# Mutating a minibinder against a DUF1840 protein

The target is a DUF1840 domain-containing protein from Sutterellaceae.

Target sequence: MAVVVFRSKVSGEVIMMRNHVEPVFKEAGIIFHERGAFLAQDLPSIIASLEQVIESIAQSEVPEDEDEAKEKPAMLASVAIKTRFYALLKLLRKASDKGVNVHWEPLT

Starting binder: PESLLEQFEQFLRSFGLEDNPEARQYASVFAALLSEYEEAGGISPERERYLRQVFRAIARALARENGLDPDAFEAFFDQ

The two are predicted to dock like this:
């Protein structure tokens, strides 16, 4: 399935394209099966690894100029890596703070 | 009949979500999926059903992130 859903019992769902998540998880050393889970105790290290990879990618991105942002509807705007992962990192941080697991599965 | 892109844009406008940070992230998800299907030959009834599932999931996620009942935006889908 093209879309993956991340869930925890303390947050709403986070929906992402699988092909956007997969390369970032691979770089972070996170196994990304079709479905899986992060244990609460592992969340701090998972978050740190993801943040490191995302920051590295963000530093190598070509900055979008202001003309591009002005000319495009929100649906067509390029999305920086940090913006793309904002909701996922928020879900993971909240789950870590509350000591709960996170799981993911395909949207069916 | 309006296109799925038009319906998604109308949803964002109807609830004032066009500039909401979480909505921008989900707009990229929906746009990427739409683009993938259009490049692959268009939107079959099966693909349309899946896109509507994604749309509804996005609406629930946005409602919850804004402290609302997950079904707060369901009225959009009843029409």
């Amino acid at each position: 399935m093209a879309v993956v859903v991340f869930r925890s019992k303390v947050s709403g769902e986070v929906i992402m394209m699988r092909n956007h998540v997969e390369p970032v998880f691979k770089e972070a050393g996170i196994i990304f099966h079709e479905r899986g889970a992060f244990l609460a105790q592992d969340l701090p290290s998972i978050i740190a690894s993801l943040e490191q990879v995302i920051e590295s990618i963000a530093q190598s991105e070509v900055p979008e100029d202001e003309d591009e942002a002005k000319e495009k509807p929100a649906m067509l705007a390029s999305v920086a890596i940090k913006t793309r992962f904002y909701a996922l990192l928020k879900l993971l941080r909240k789950a870590s703070d509350k000591g709960v697991n996170v799981h993911w599965e395909p949207l069916t | 009949p309006e296109s799925l892109l038009e319906q998604f844009e109308q949803f964002l406008r109807s609830f004032g979500l066009e500039d909401n940070p979480e909505a921008r992230q989900y707009a990229s998800v929906f746009a990427a999926l739409l683009s993938e299907y259009e490049e692959a030959g268009g939107i079959s009834p099966e693909r349309e059903r899946y896109l509507r599932q994604v749309f509804r999931a996005i609406a629930r996620a946005l409602a919850r992130e804004n402290g609302l009942d997950p079904d707060a935006f369901e009225a959009f889908f009843d029409q």

Every structure and binding outcome here is a prediction, with no experimental measurement behind it.

## 1. L12F/Q53R/V54R

In the binder's third helix, Gln53 hydrogen-bonds to the backbone of target Thr108, and Val54 rests against target Val3 and Leu107. Leu12, in the first helix, has no stable contact.

Variant versus the starting design: predicted worse, so the start remains the incumbent, the design to beat. The complex cannot be modelled reliably, but a charge at the greasy site occupied by Val54 is a plausible culprit.

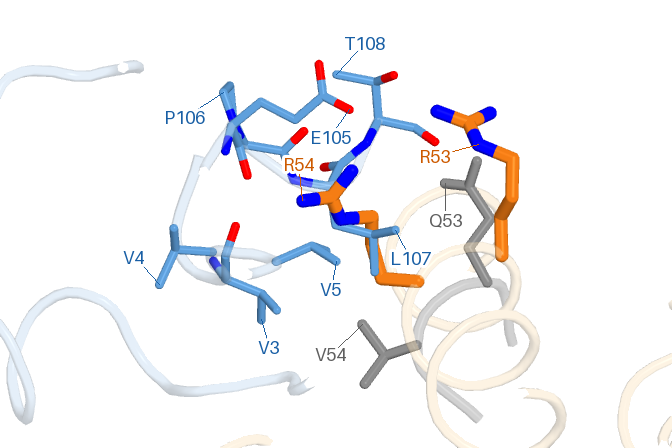
V54R and Q53R laid onto the earlier pose near target Val3, Leu107 and Thr108, with old side chains gray, new ones orange and target residues blue. Throughout, dashed lines are the polar contacts of just the one model drawn; the text follows the consensus of the predictions, so the two can differ.

## 2. A27K/F30H/L33K/Q53S

On the binder's second helix, Ala27 touches target Met75, Phe30 grazes it, and Leu33 meets target Met17. Gln53 holds its bond to target Thr108.

It would seem that this set leaves predicted affinity far lower. No dependable pose emerges, though polar side chains are probably poor partners for those methionines.

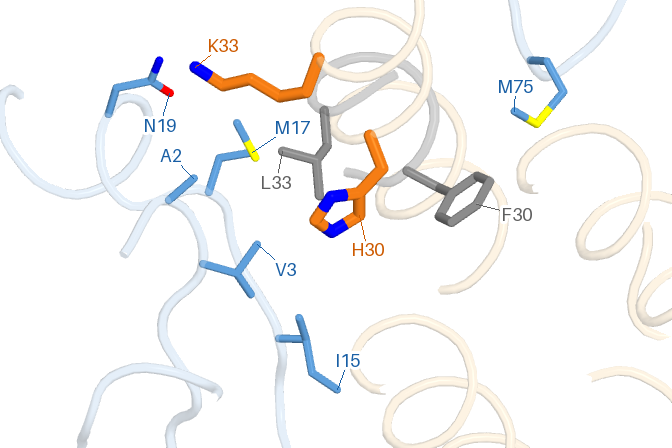
L33K and F30H laid onto the earlier pose near target Met17 and Met75.

## 3. Y26F/A32E

Binder Tyr26 lies against target Ile15, and Ala32 against target Met17.

Compared with the incumbent, the pair produces tighter predicted binding and is kept. Phe26 extends its reach to target Val14 and Ala87, Glu32 hydrogen-bonds to target His20, and binder Gln25 gains a bond to the Ile15 backbone. Both broader packing and new polar contacts could contribute.

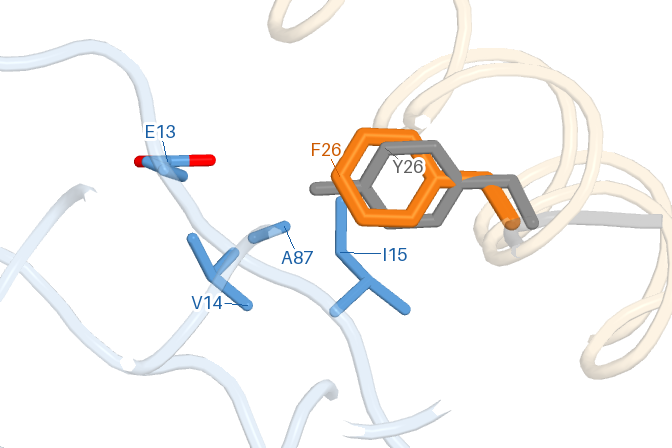
Y26F beside target Val14, Ile15 and Ala87.

## 4. V29M/F30L/Y50F

Binder Val29 covers the target strand from Ile15 to Met17, while Phe30 skims target Met75. Tyr50 touches target Met1, Val3 and Leu107, hydrogen-bonding to the backbone of the last.

Variant versus incumbent: predicted about equal, and not adopted. Met29 covers the same stretch, Leu30 has no lasting contact, and Phe50 retains only Val3. The binder's first helix leaves Met75, while Glu32 and Leu33 pick up Met17, so gains may offset losses.

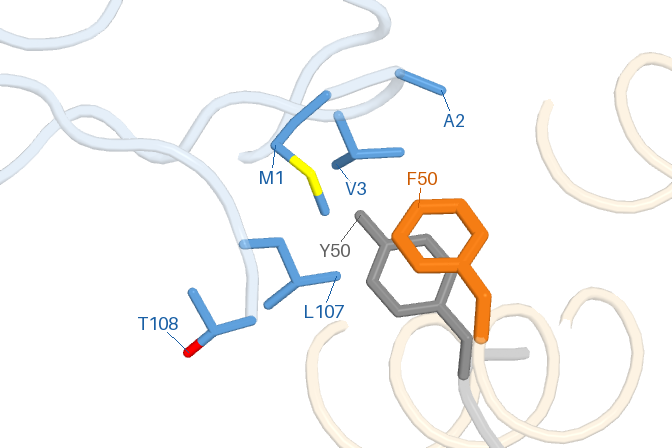
Y50F near target Met1, Val3 and Leu107.

## 5. Q25H/F26Y/V29L/Y50F

Binder Gln25 bonds to the target's Ile15 backbone and leans on its Arg84. Phe26 touches target Val14, Ile15 and Ala87, Val29 covers the same strand as before, and Tyr50 sits by target Met1, Val3 and Leu107.

Predicted affinity appears to end up higher, making this the incumbent. His25 bonds to the backbones of both Ile15 and Arg84, and the restored Tyr26 also bonds to Ile15. Leu29 keeps the strand covered, and Phe50 touches Val3. Satisfying exposed backbone groups beside a hydrophobic contact may be what helps.

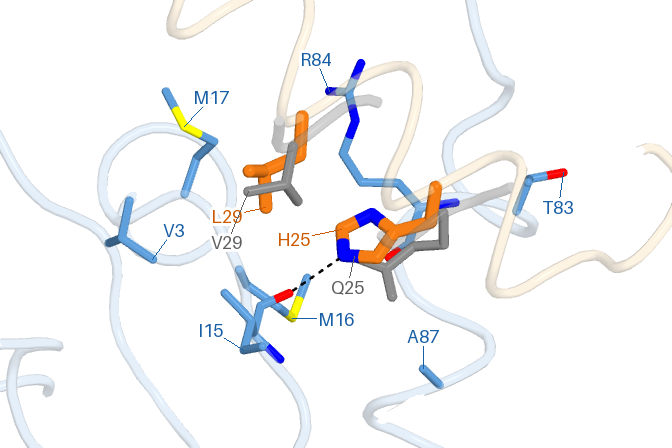
Q25H and V29L near target Ile15, Met16, Met17 and Arg84.

## 6. E22D/S28A

Binder Glu22 forms a salt bridge with target Lys90 and touches target Tyr86 and Ala87. Ser28 sits against target Val79.

Set against the incumbent, these mutations give looser predicted binding. Asp22 keeps the bridge and Tyr86 but loses Ala87, and Ala28 still meets Val79. Aspartate's shorter reach may matter, although losing the serine hydroxyl could too.

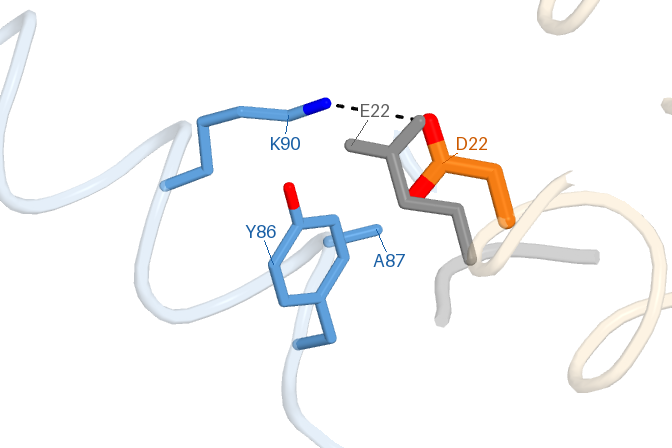
E22D facing target Tyr86, Ala87 and Lys90.

## 7. L5M/H25Q/A27L/A57F

Binder Leu5 touches target Met75, His25 bonds to the target backbone at Ile15 and Arg84, and Ala27 now has no regular partner. Ala57 nestles against target Ile15 and Leu107.

Variant versus incumbent: predicted far worse. The model finds no trustworthy placement. A rigid ring might fit badly at position 57, but nothing isolates that mutation.

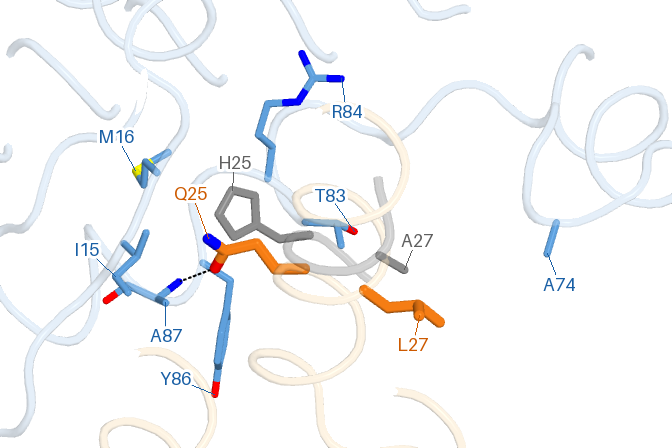
H25Q and A27L near target Ile15, Ala74 and Arg84.

## 8. S28L/L29E/F50W

Binder Ser28 meets target Val79, Leu29 spans target Ile15 to Met17, and Phe50 contacts target Val3.

This combination would seem to leave predicted affinity much lower, with no credible pose. I suspect Glu29, since stripping water from a carboxylate to press it against hydrophobic side chains is costly.

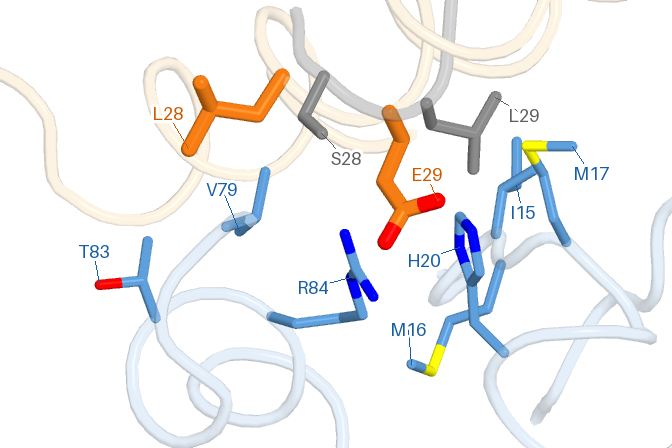
L29E and S28L near target Ile15, Met16, Met17 and Val79.

## 9. H25Q/L29V/E32A

These mutations restore starting residues in the binder's second helix. His25 bonds to target Ile15 and Arg84, Leu29 covers target Ile15 to Met17, and Glu32 touches target Met17 while bonding to His20.

Relative to the incumbent, the reversions produce far looser predicted binding. Gln25 merely touches Arg84, and Val29 and Ala32 reach only Met17. All three positions lose their hydrogen bonds or some packing, so their combined hold on this strand probably matters.

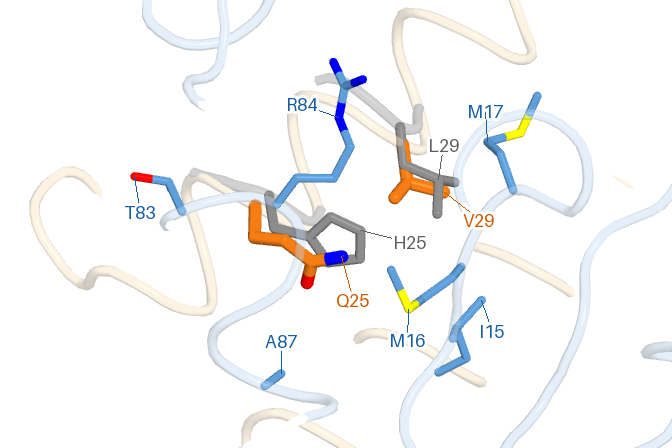
H25Q and L29V near target Ile15, Met16, Met17 and Arg84.

## 10. A57V/A61W

On the binder's third helix, Ala57 contacts target Ile15 and Leu107, and Ala61 just brushes target Glu13 and Ile15.

Variant versus incumbent: predicted much worse. Val57 loses Leu107, and Trp61 lies against target Tyr86 and Ala87. Binder Glu22 loses its salt bridge and His25 its Ile15 bond, suggesting that the large indole nudges the binder out of place.

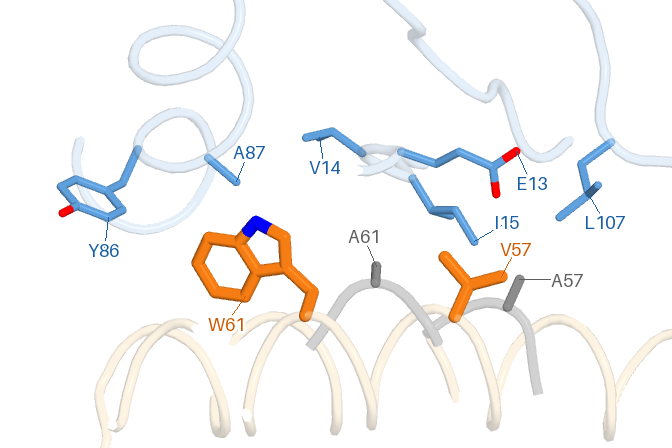
A57V and A61W among target Ile15, Tyr86, Ala87 and Leu107.

## 11. P21K/Y26W/L33F/E65D

Binder Pro21 grazes target Thr83, and Tyr26 both touches and bonds to target Ile15. Leu33 now contacts target Met1, and Glu65 pairs with target Lys90.

Predicted affinity seems to fall a long way, and the pose is too uncertain to read. Tryptophan lacks the hydroxyl of Tyr26, and larger rings at 26 and 33 could crowd the interface.

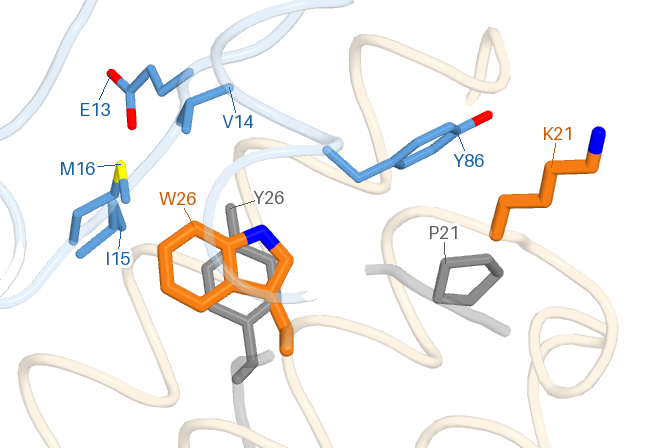
Y26W and P21K near target Val14, Ile15 and Tyr86.

## 12. H25I/V54I/E65Y

Binder His25 bonds to the target backbone at Ile15 and Arg84, Val54 touches target Leu107, and Glu65 bridges to target Lys90.

Compared with the incumbent, this trio yields much looser predicted binding. Ile54 adds target Val3, but Ile25 and Tyr65 make only glancing contacts, and binder Glu22 also loses Lys90. Removing polar groups without gaining much packing may be the problem, though the individual costs are unclear.

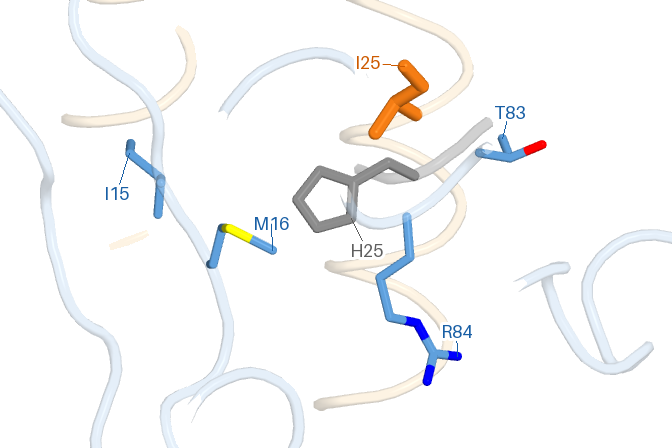
H25I near target Ile15, Thr83 and Arg84.

## 13. A27E/L33V

Binder Ala27 has no persistent contact, and Leu33 touches target Met1.

Variant versus incumbent: predicted worse. Glu27 finds no partner either, while Val33 keeps Met1 and adds target Met17. The contacts don't explain the drop, though valine is generally less comfortable in a helix than leucine.

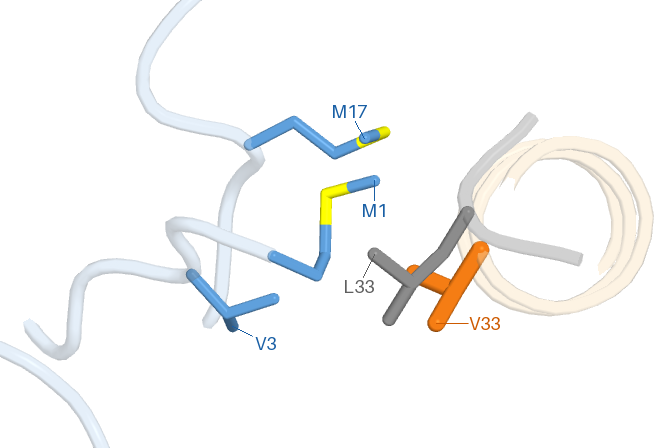
L33V beside target Met1, Val3 and Met17.

## 14. E22D/A61L

Binder Glu22 engages target Tyr86, Ala87 and Lys90, while Ala61 sits at the fringe of target Glu13 and Ile15.

It would seem that the pair leaves predicted affinity far lower. Asp22 keeps only its salt bridge. Leu61 settles against Glu13 and Ile15, and binder Glu32 gains a bridge to target Arg84, but His25 loses Ile15 and Met16. As with Trp61, extra bulk may be shifting the neighboring helix.

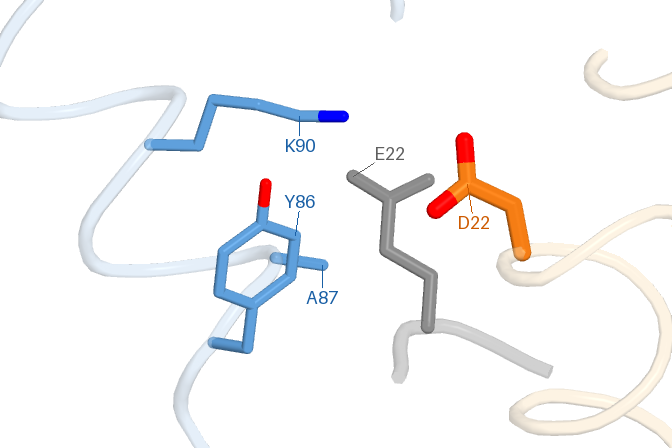
E22D facing target Tyr86, Ala87 and Lys90.

## 15. P21L/L29F/Q53L

Binder Pro21 lightly touches target Thr83, Leu29 covers target Ile15 to Met17, and Gln53 now only skims target Leu107 and Thr108.

Against the incumbent, these mutations produce far weaker predicted binding and no reliable complex. Position 29 has accommodated valine, methionine and leucine, so a stiff aromatic ring may be the wrong shape.

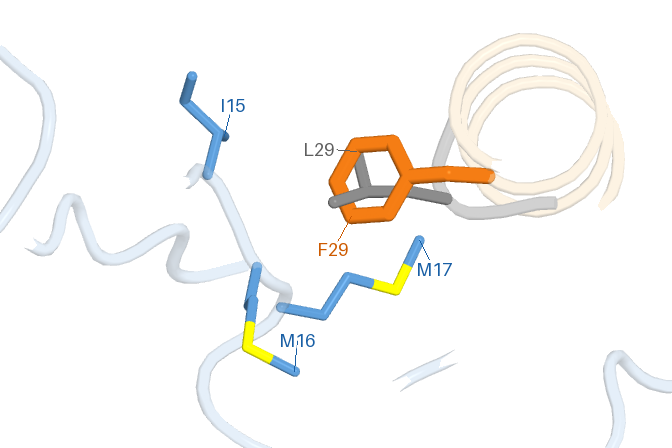
L29F near target Ile15, Met16 and Met17.

## 16. H25N/Q53K/D71A

Binder His25 bonds to target Ile15 and Arg84, and Gln53 skims the target's C-terminus. Asp71, in the fourth helix, has no regular target contact.

Variant versus incumbent: predicted better, and it takes over. Lys53 lies along target Leu107 and Thr108 and bonds to the Thr108 backbone, a natural job for a long chain with an amine tip. Binder Glu36 gains a bond to target Asn19, and Ala71 stays clear. Asn25 only brushes target Thr83, and Glu22 loses Lys90, so those earlier polar contacts appear replaceable.

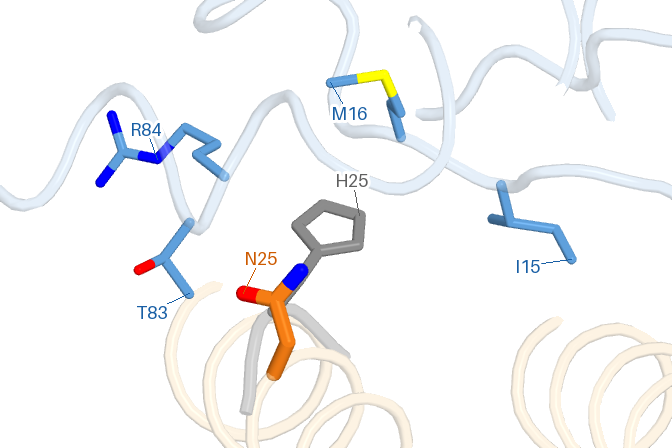
H25N near target Ile15, Thr83 and Arg84.

## 17. Y26Q/E32D/E65L

Binder Tyr26 touches and bonds to target Ile15, Glu32 touches target Met17 and bonds to His20, and Glu65 pairs with target Lys90.

Predicted affinity appears to drop sharply. Gln26 preserves the backbone bond but not the packing, Asp32 keeps Met17 but misses His20, and Leu65 cannot form a salt bridge. Ring surface and side-chain reach both seem worth having.

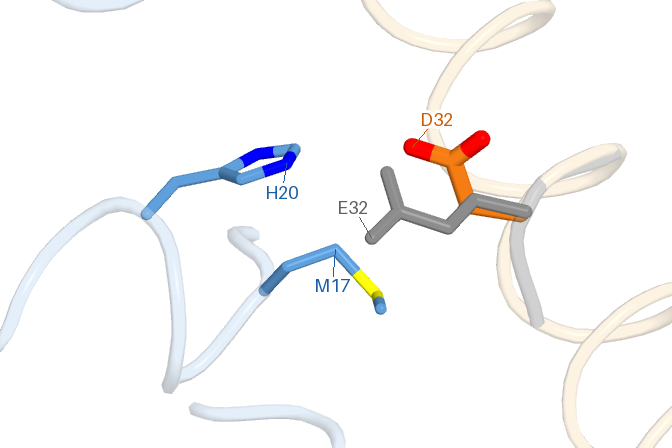
E32D near target Met17 and His20, with the old binder laid onto the new pose.

## 18. E36L/A57R/A61V

Binder Glu36 bonds to target Asn19, Ala57 touches target Leu107, and Ala61 brushes target Glu13 and Ile15.

Compared with the incumbent, this set produces tighter predicted binding and is adopted. Arg57 stretches across target Val5, Ile15 and Leu107 and forms a salt bridge with Glu13, while Val61 fits against Glu13 and Ile15. Leu36 gives up the Asn19 bond, and binder Glu65 loses Lys90. Arginine's flexible stem and charged tip probably suit this mixed surface, and valine may fill space without the crowding suspected for leucine and tryptophan.

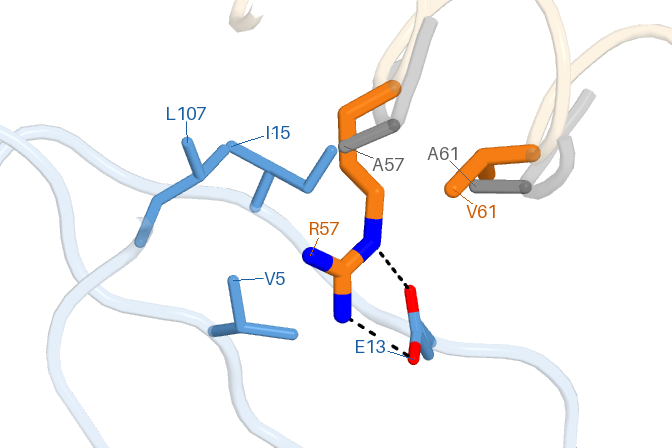
A57R and A61V against target Val5, Glu13, Ile15 and Leu107.

## The resulting design

Variant 18 is the best overall, with a confidently modelled interface and far stronger predicted binding than the start. It carries Q25N/V29L/A32E/E36L/Y50F/Q53K/A57R/A61V/D71A.

Final binder: PESLLEQFEQFLRSFGLEDNPEARNYASLFAELLSLYEEAGGISPERERFLRKVFRRIARVLARENGLDPAAFEAFFDQ

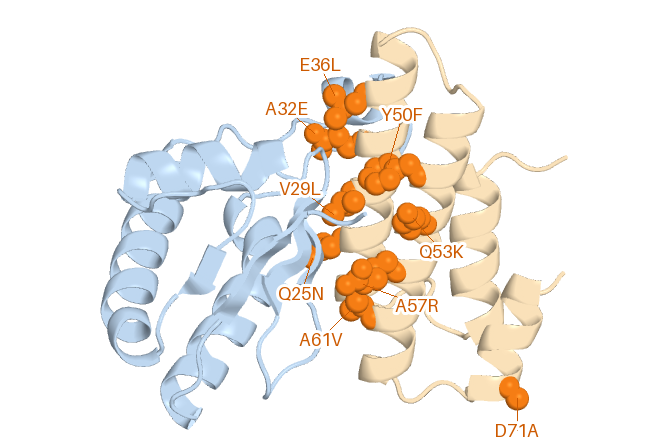
The final complex, with the target pale blue, the binder pale orange and side chains that differ from the start shown as orange spheres.

## What this target wants

The predictions favor covering the target's Ile15 to Met17 strand and neighboring Val3 and Leu107 with the binder's second and third helices. On the second, that means an aromatic at 26 and leucines at 29 and 33. On the third, it means an aromatic at 50 and compact aliphatic residues at 54, 58 and 61.

Around that patch, they favor long polar side chains in the binder: Glu32 reaching target His20, Lys53 reaching the Thr108 backbone, and Arg57 reaching Glu13. Position 25 accepts histidine or asparagine, with Asn25 bonding to the target's Thr83 backbone in the final model. Salt bridges to target Lys90 look dispensable.

The predictions disfavor charges at binder positions 29, 33 and 54, larger rings at 26, aromatics at 29 and 33, leucine or tryptophan at 61, and shortening Glu22 or Glu32 to aspartate. Every variant combines mutations, so each of these preferences remains an inference.